# Recognition of a Maribacter YceI family protein by a minibinder

The target was a YceI family protein from Maribacter.

Target sequence: MRHFFVFFLLSLIPSVVPAQHPGIQSGEITFTFVKKDVSGTVSDFTSTSVIDWDNMENSVIAGQVASETIKTGNFIRDFALRRSAYFDVDNYPVISFTSTKIQLNGERMSVEGNLTLKGISKPLTIVFKNDSDTLIGTATLFTSDFDITILKKSREANEVIITFTLQLD

Starting minibinder sequence: MSEGEREKFEKENKETLKIAVAEAKILLGGLKPKDRERMAKKLKEIRKKEYPDAFDALEAILDLQDEMKKLLKAQQ

All structures and binding outcomes here are predictions, with no measured affinities behind them.

## The flanks of helices 1 and 3

Round 1 introduced I19E + L58I and gave a far poorer predicted binder than the starting design, which remained the incumbent. The binder's I19, in helix 1, had packed against target I76 and F79, while L58, in helix 3, only grazed the target. The variant could not be placed reliably. A charge beside those nonpolar residues was a plausible cause, although the mutations were not separated.

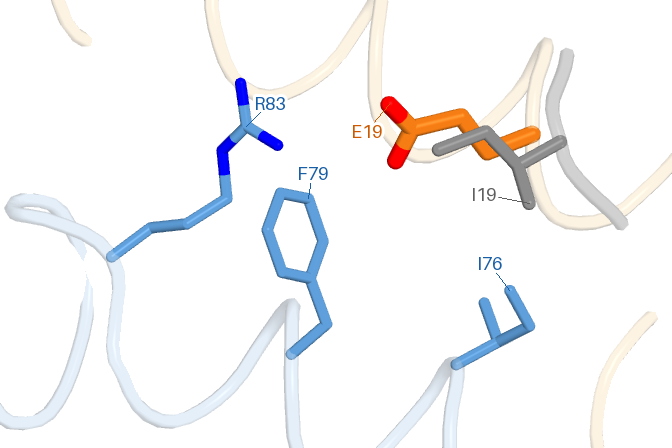
I19E near target I76, F79 and R83, with the old side chain gray, the new one orange and target residues blue. These views use one predicted model apiece and draw its polar contacts as dashes; the text counts only contacts that most of the models share.

In round 2, E12K + D56Q also made a much poorer predicted binder. Binder E12 had rested against target R83 and hydrogen-bonded to S84, including its backbone, and binder D56 had formed a salt bridge with target K36. No dependable complex emerged, perhaps because both acids had been lost beside basic residues.

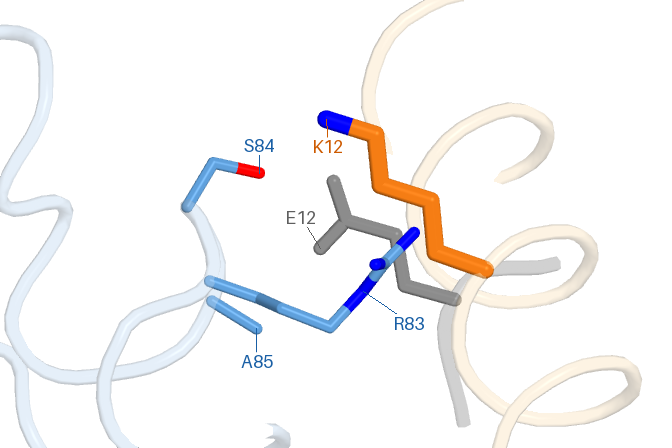
E12K with target R83, S84 and A85.

Round 3 tried F55D + D56S, and the predicted binder was far poorer. The binder's F55 ring had lain against target R77, A80, L81, Y86 and I150. D55 instead paired with target K152, while S56 gave up the K36 bridge and found no stable partner. Helix 1 gained contacts with target F75, F79 and R83, but I19 and A20 lost their packing. The new interactions apparently did not repay those losses.

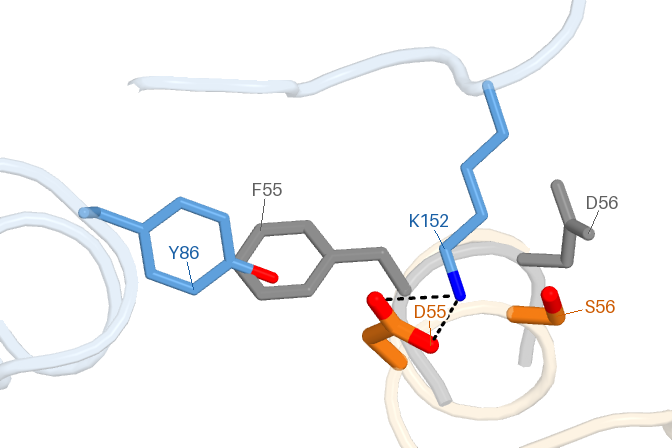
F55D + D56S near target Y86 and K152, with the old binder laid onto the new pose.

A much poorer predicted binder came from N13H + E59K in round 4. Binder N13 had hydrogen-bonded to target Y86, and binder E59 had formed a salt bridge with target R77. The variant's position was uncertain, but lysine would be expected to repel the arginine that glutamate had attracted.

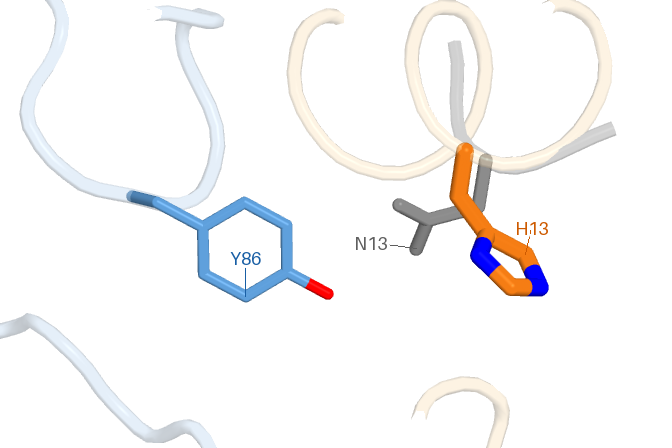
N13H beside target Y86, with the variant laid onto the earlier design's pose.

Round 5 brought A20T + E23D, a far poorer predicted binder with no trustworthy binding geometry. In helix 1, A20 had packed on target I76 and E23 had just brushed it. These modest contacts did little to explain the result, though threonine and aspartate both favor helices less than the residues they replaced.

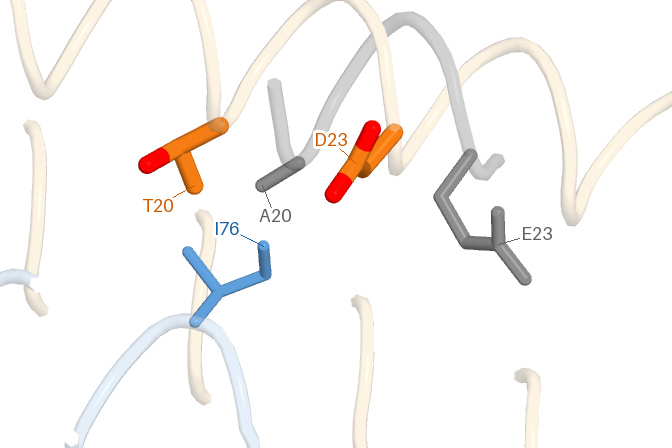
A20T + E23D beside target I76.

## Aromatic packing and the surrounding charges

F9Y + F55M, in round 6, gave a predicted binder about equal to the incumbent and was not retained. In helix 1, Y9 lay against target S84 and A85 just as F9 had. Binder M55 kept the packing on target Y86 and I150 but lost that on R77, A80 and L81, suggesting that the full reach of F55 was dispensable.

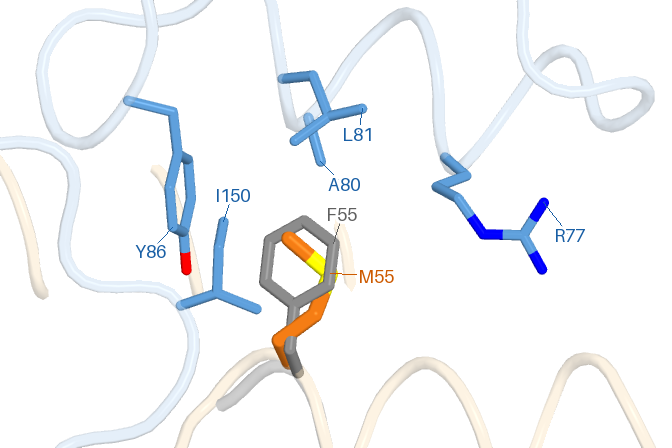
F55M with target R77, A80, L81, Y86 and I150.

Round 7 combined E15K + E59V and yielded a much poorer predicted binder. These binder glutamates had formed salt bridges with target R83 and R77, respectively. Neither replacement could pair with arginine, which may explain why no convincing complex was found.

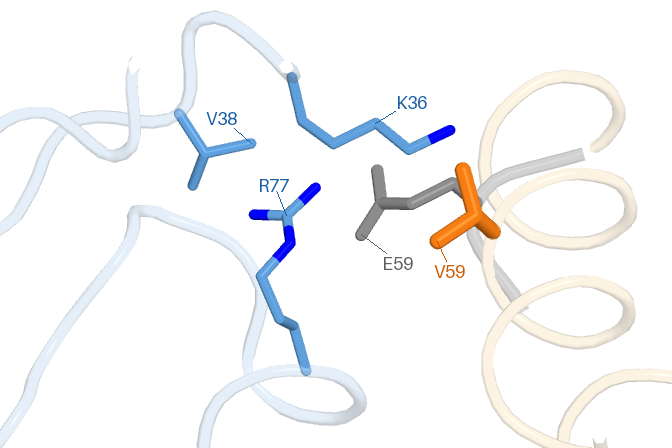
E59V near target K36, V38 and R77, with the variant laid onto the earlier design's pose.

With F9L + E15D, round 8 produced a far poorer predicted binder that could not be positioned with confidence. Leucine removed the ring that had covered target S84 and A85. Aspartate preserved the charge with which binder E15 had engaged target R83, but shortened its reach. Either change could have mattered.

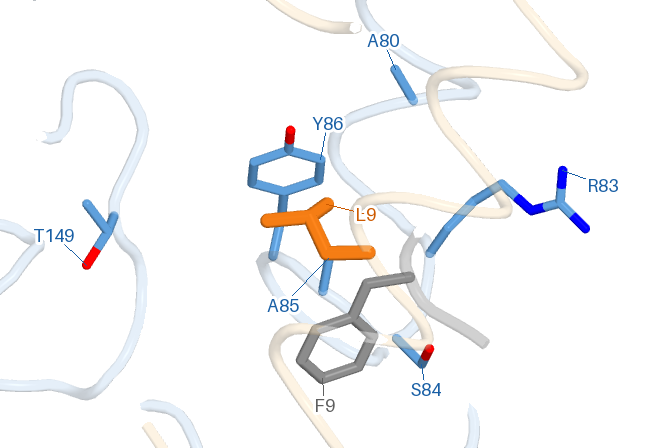
F9L near target A80, R83, S84, A85, Y86 and T149, with the variant laid onto the earlier design's pose.

Round 9, P52A + E59M, again left a much poorer predicted binder. The backbone of P52, in the binder's loop before helix 3, had hydrogen-bonded to target K152, whereas A52 made no lasting contact. Binder M59 exchanged the R77 salt bridge for glancing contact with target Y86 and I150. Among other shifts, binder D53 gained a bridge to K152 but lost its packing on L151. Rounds 4 and 7 had also removed the acid at 59, hinting at a shared cause.

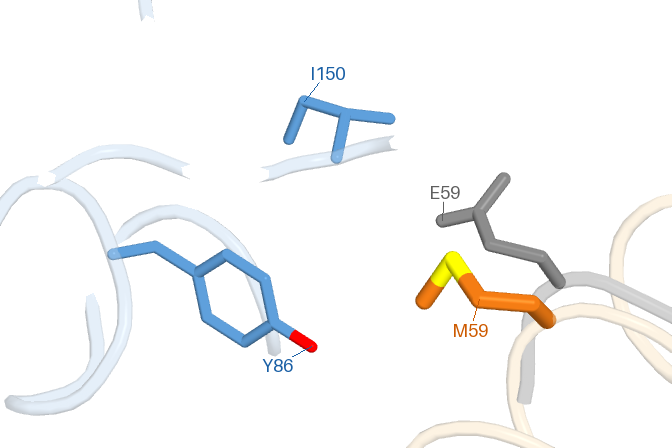
E59M near target Y86 and I150, with the old binder laid onto the new pose.

## Beside the target's helix

In round 10, I19W + Q65F resulted in a far poorer predicted binder. Binder I19 had fitted against target I76 and F79, and Q65, in helix 3, had lightly touched N74 and I76. The modelled complex was unreliable. Together with round 1, this suggested that position 19 might tolerate neither charge nor much extra bulk, though neither mutation there was tried alone.

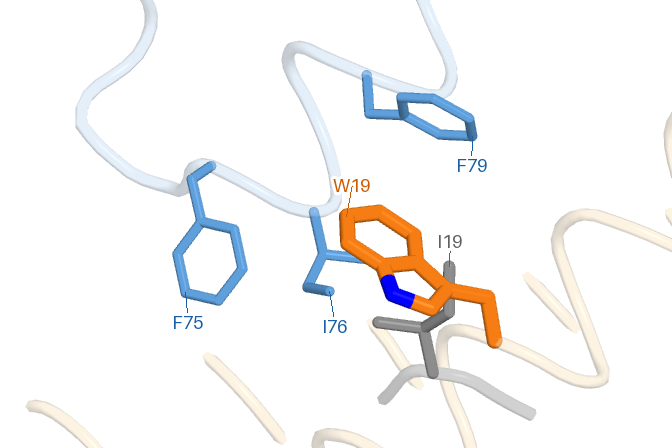
I19W with target F75, I76 and F79.

Round 11 paired E12S + T16M, and this predicted binder too was much poorer, with no well-defined placement. Serine probably lacked the reach for binder E12's contacts with target R83 and S84. Methionine may also have crowded the spot where binder T16 had packed on target A80.

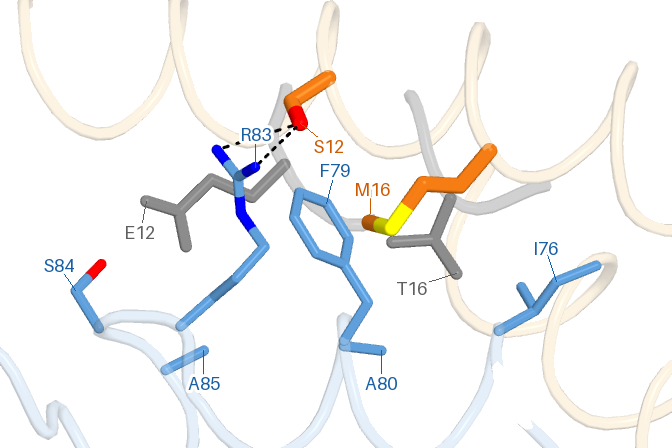
E12S + T16M with target I76, F79, A80, R83, S84 and A85.

## The region around target Y86 and I150

F9Y + F55W gave a better predicted binder in round 12 and became the incumbent. Binder Y9 preserved the packing on target S84 and A85. Like M55, W55 packed only on target Y86 and I150, but it added a hydrogen bond to the I150 backbone. Elsewhere, binder E12 gained a backbone hydrogen bond to R83, E23 packed on F75 and D53 bridged to K152, while I19, A20 and P52 lost contacts.

This variant differed from that of round 6 only at position 55, so tryptophan accounted for its advantage over that design, plausibly through the indole's ability to donate a hydrogen bond.

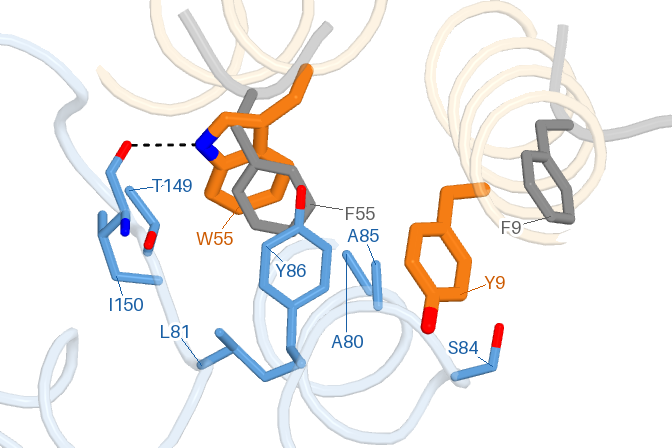
F9Y + F55W near target A80, L81, S84, A85, Y86, T149 and I150, with the old binder laid onto the new pose.

Round 13 added W55Q + K69H, producing a better predicted binder that took over as incumbent, with Y9 retained. Binder Q55 still packed on target Y86 but left I150, hydrogen-bonding to the T149 backbone instead. Farther along helix 3, H69 packed on target N74, which K69 had only skimmed. Binder E59 replaced N13 as a hydrogen-bond partner of Y86. Neither mutation could be credited alone, but position 55 evidently did not require a ring.

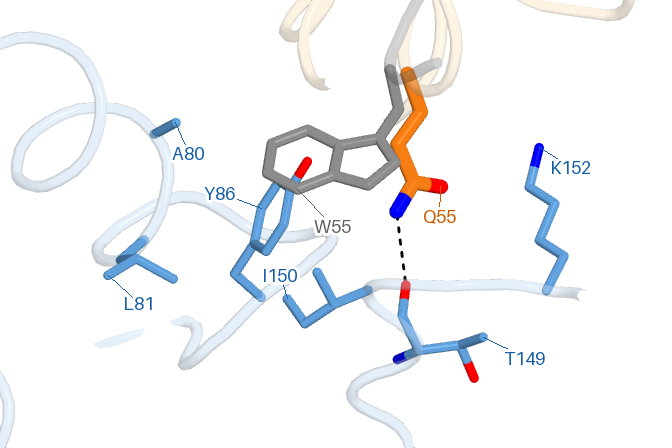
W55Q with target A80, L81, Y86, T149, I150 and K152.

## The contacts around target R77 and R83

Round 14 applied L62E + H69Q and gave a far poorer predicted binder than the incumbent. Binder L62 had packed on target I76 and R77. E62 stayed against R77, adding a salt bridge to it and a backbone hydrogen bond to N74, but lost I76. Binder Q69 no longer held N74, and Q55 and E59 both lost Y86. Although I19 and A20 regained packing, the added polar bonds seemed a poor exchange for the contacts surrendered.

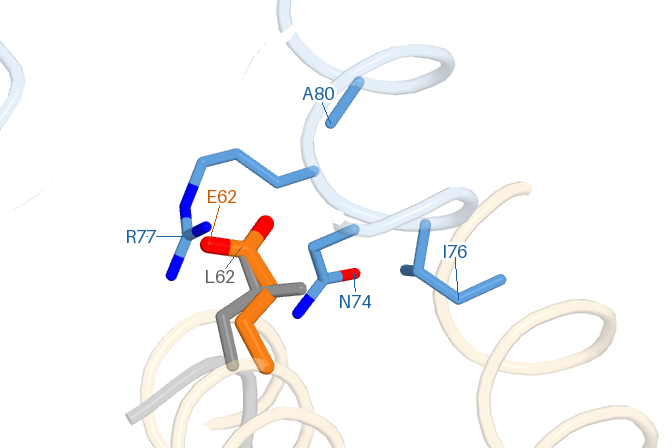
L62E with target N74, I76, R77 and A80.

E12V + D66R, in round 15, made a much poorer predicted binder and was discarded. Valine's side chain could not reproduce binder E12's hydrogen bonds to target S84, and arginine reversed the charge of binder D66, which had bridged to target R77. No credible complex was obtained, consistent with disruption on both helices.

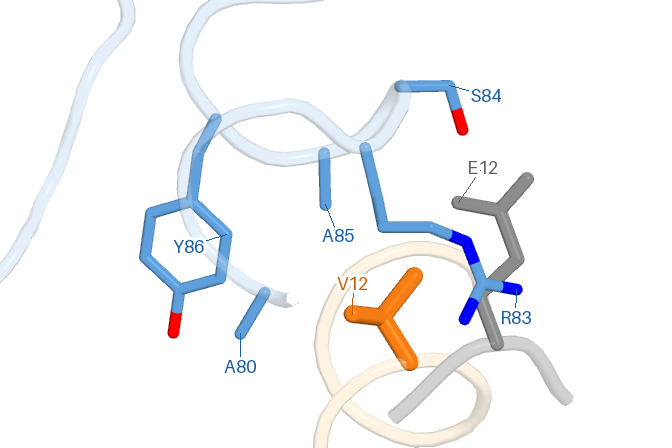
E12V with target A80, R83, S84, A85 and Y86.

## What the target favored

The best design overall came from round 13. It carried F9Y + F55Q + K69H relative to the start and was a better predicted binder, with a confidently modelled interface.

Final sequence: MSEGEREKYEKENKETLKIAVAEAKILLGGLKPKDRERMAKKLKEIRKKEYPDAQDALEAILDLQDEMHKLLKAQQ

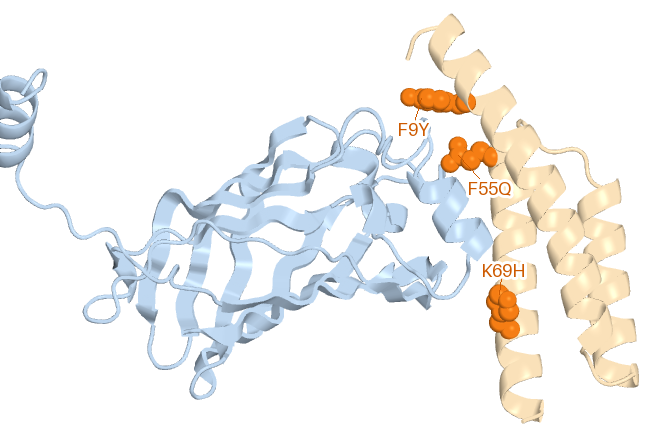
The whole final complex, with the target pale blue, the binder pale orange and side chains that differ from the start as orange spheres.

The predictions favored acids facing the target's basic residues. In the final design, binder E15 paired with R83, D53 and D56 with K152, E59 and D63 with K36, and D66 with R77. On helix 1, they favored an aromatic residue at 9 against target S84 and A85, glutamate at 12 to hydrogen-bond with S84, and compact T16 against F79 and A80.

On helix 3, the favored residue at 55 packed on target Y86 while offering a hydrogen bond to the nearby backbone, as tryptophan and glutamine did. Nonpolar L62 against target I76 and H69 against N74 completed the preferred arrangement.

The predictions argued against replacing the acids at binder positions 12, 15, 56, 59 and 66, introducing charge at 19, 55 or 62, and adding bulk at 16, 19 or 20. Because every round changed two residues, each of these cautions remained an inference from paired mutations.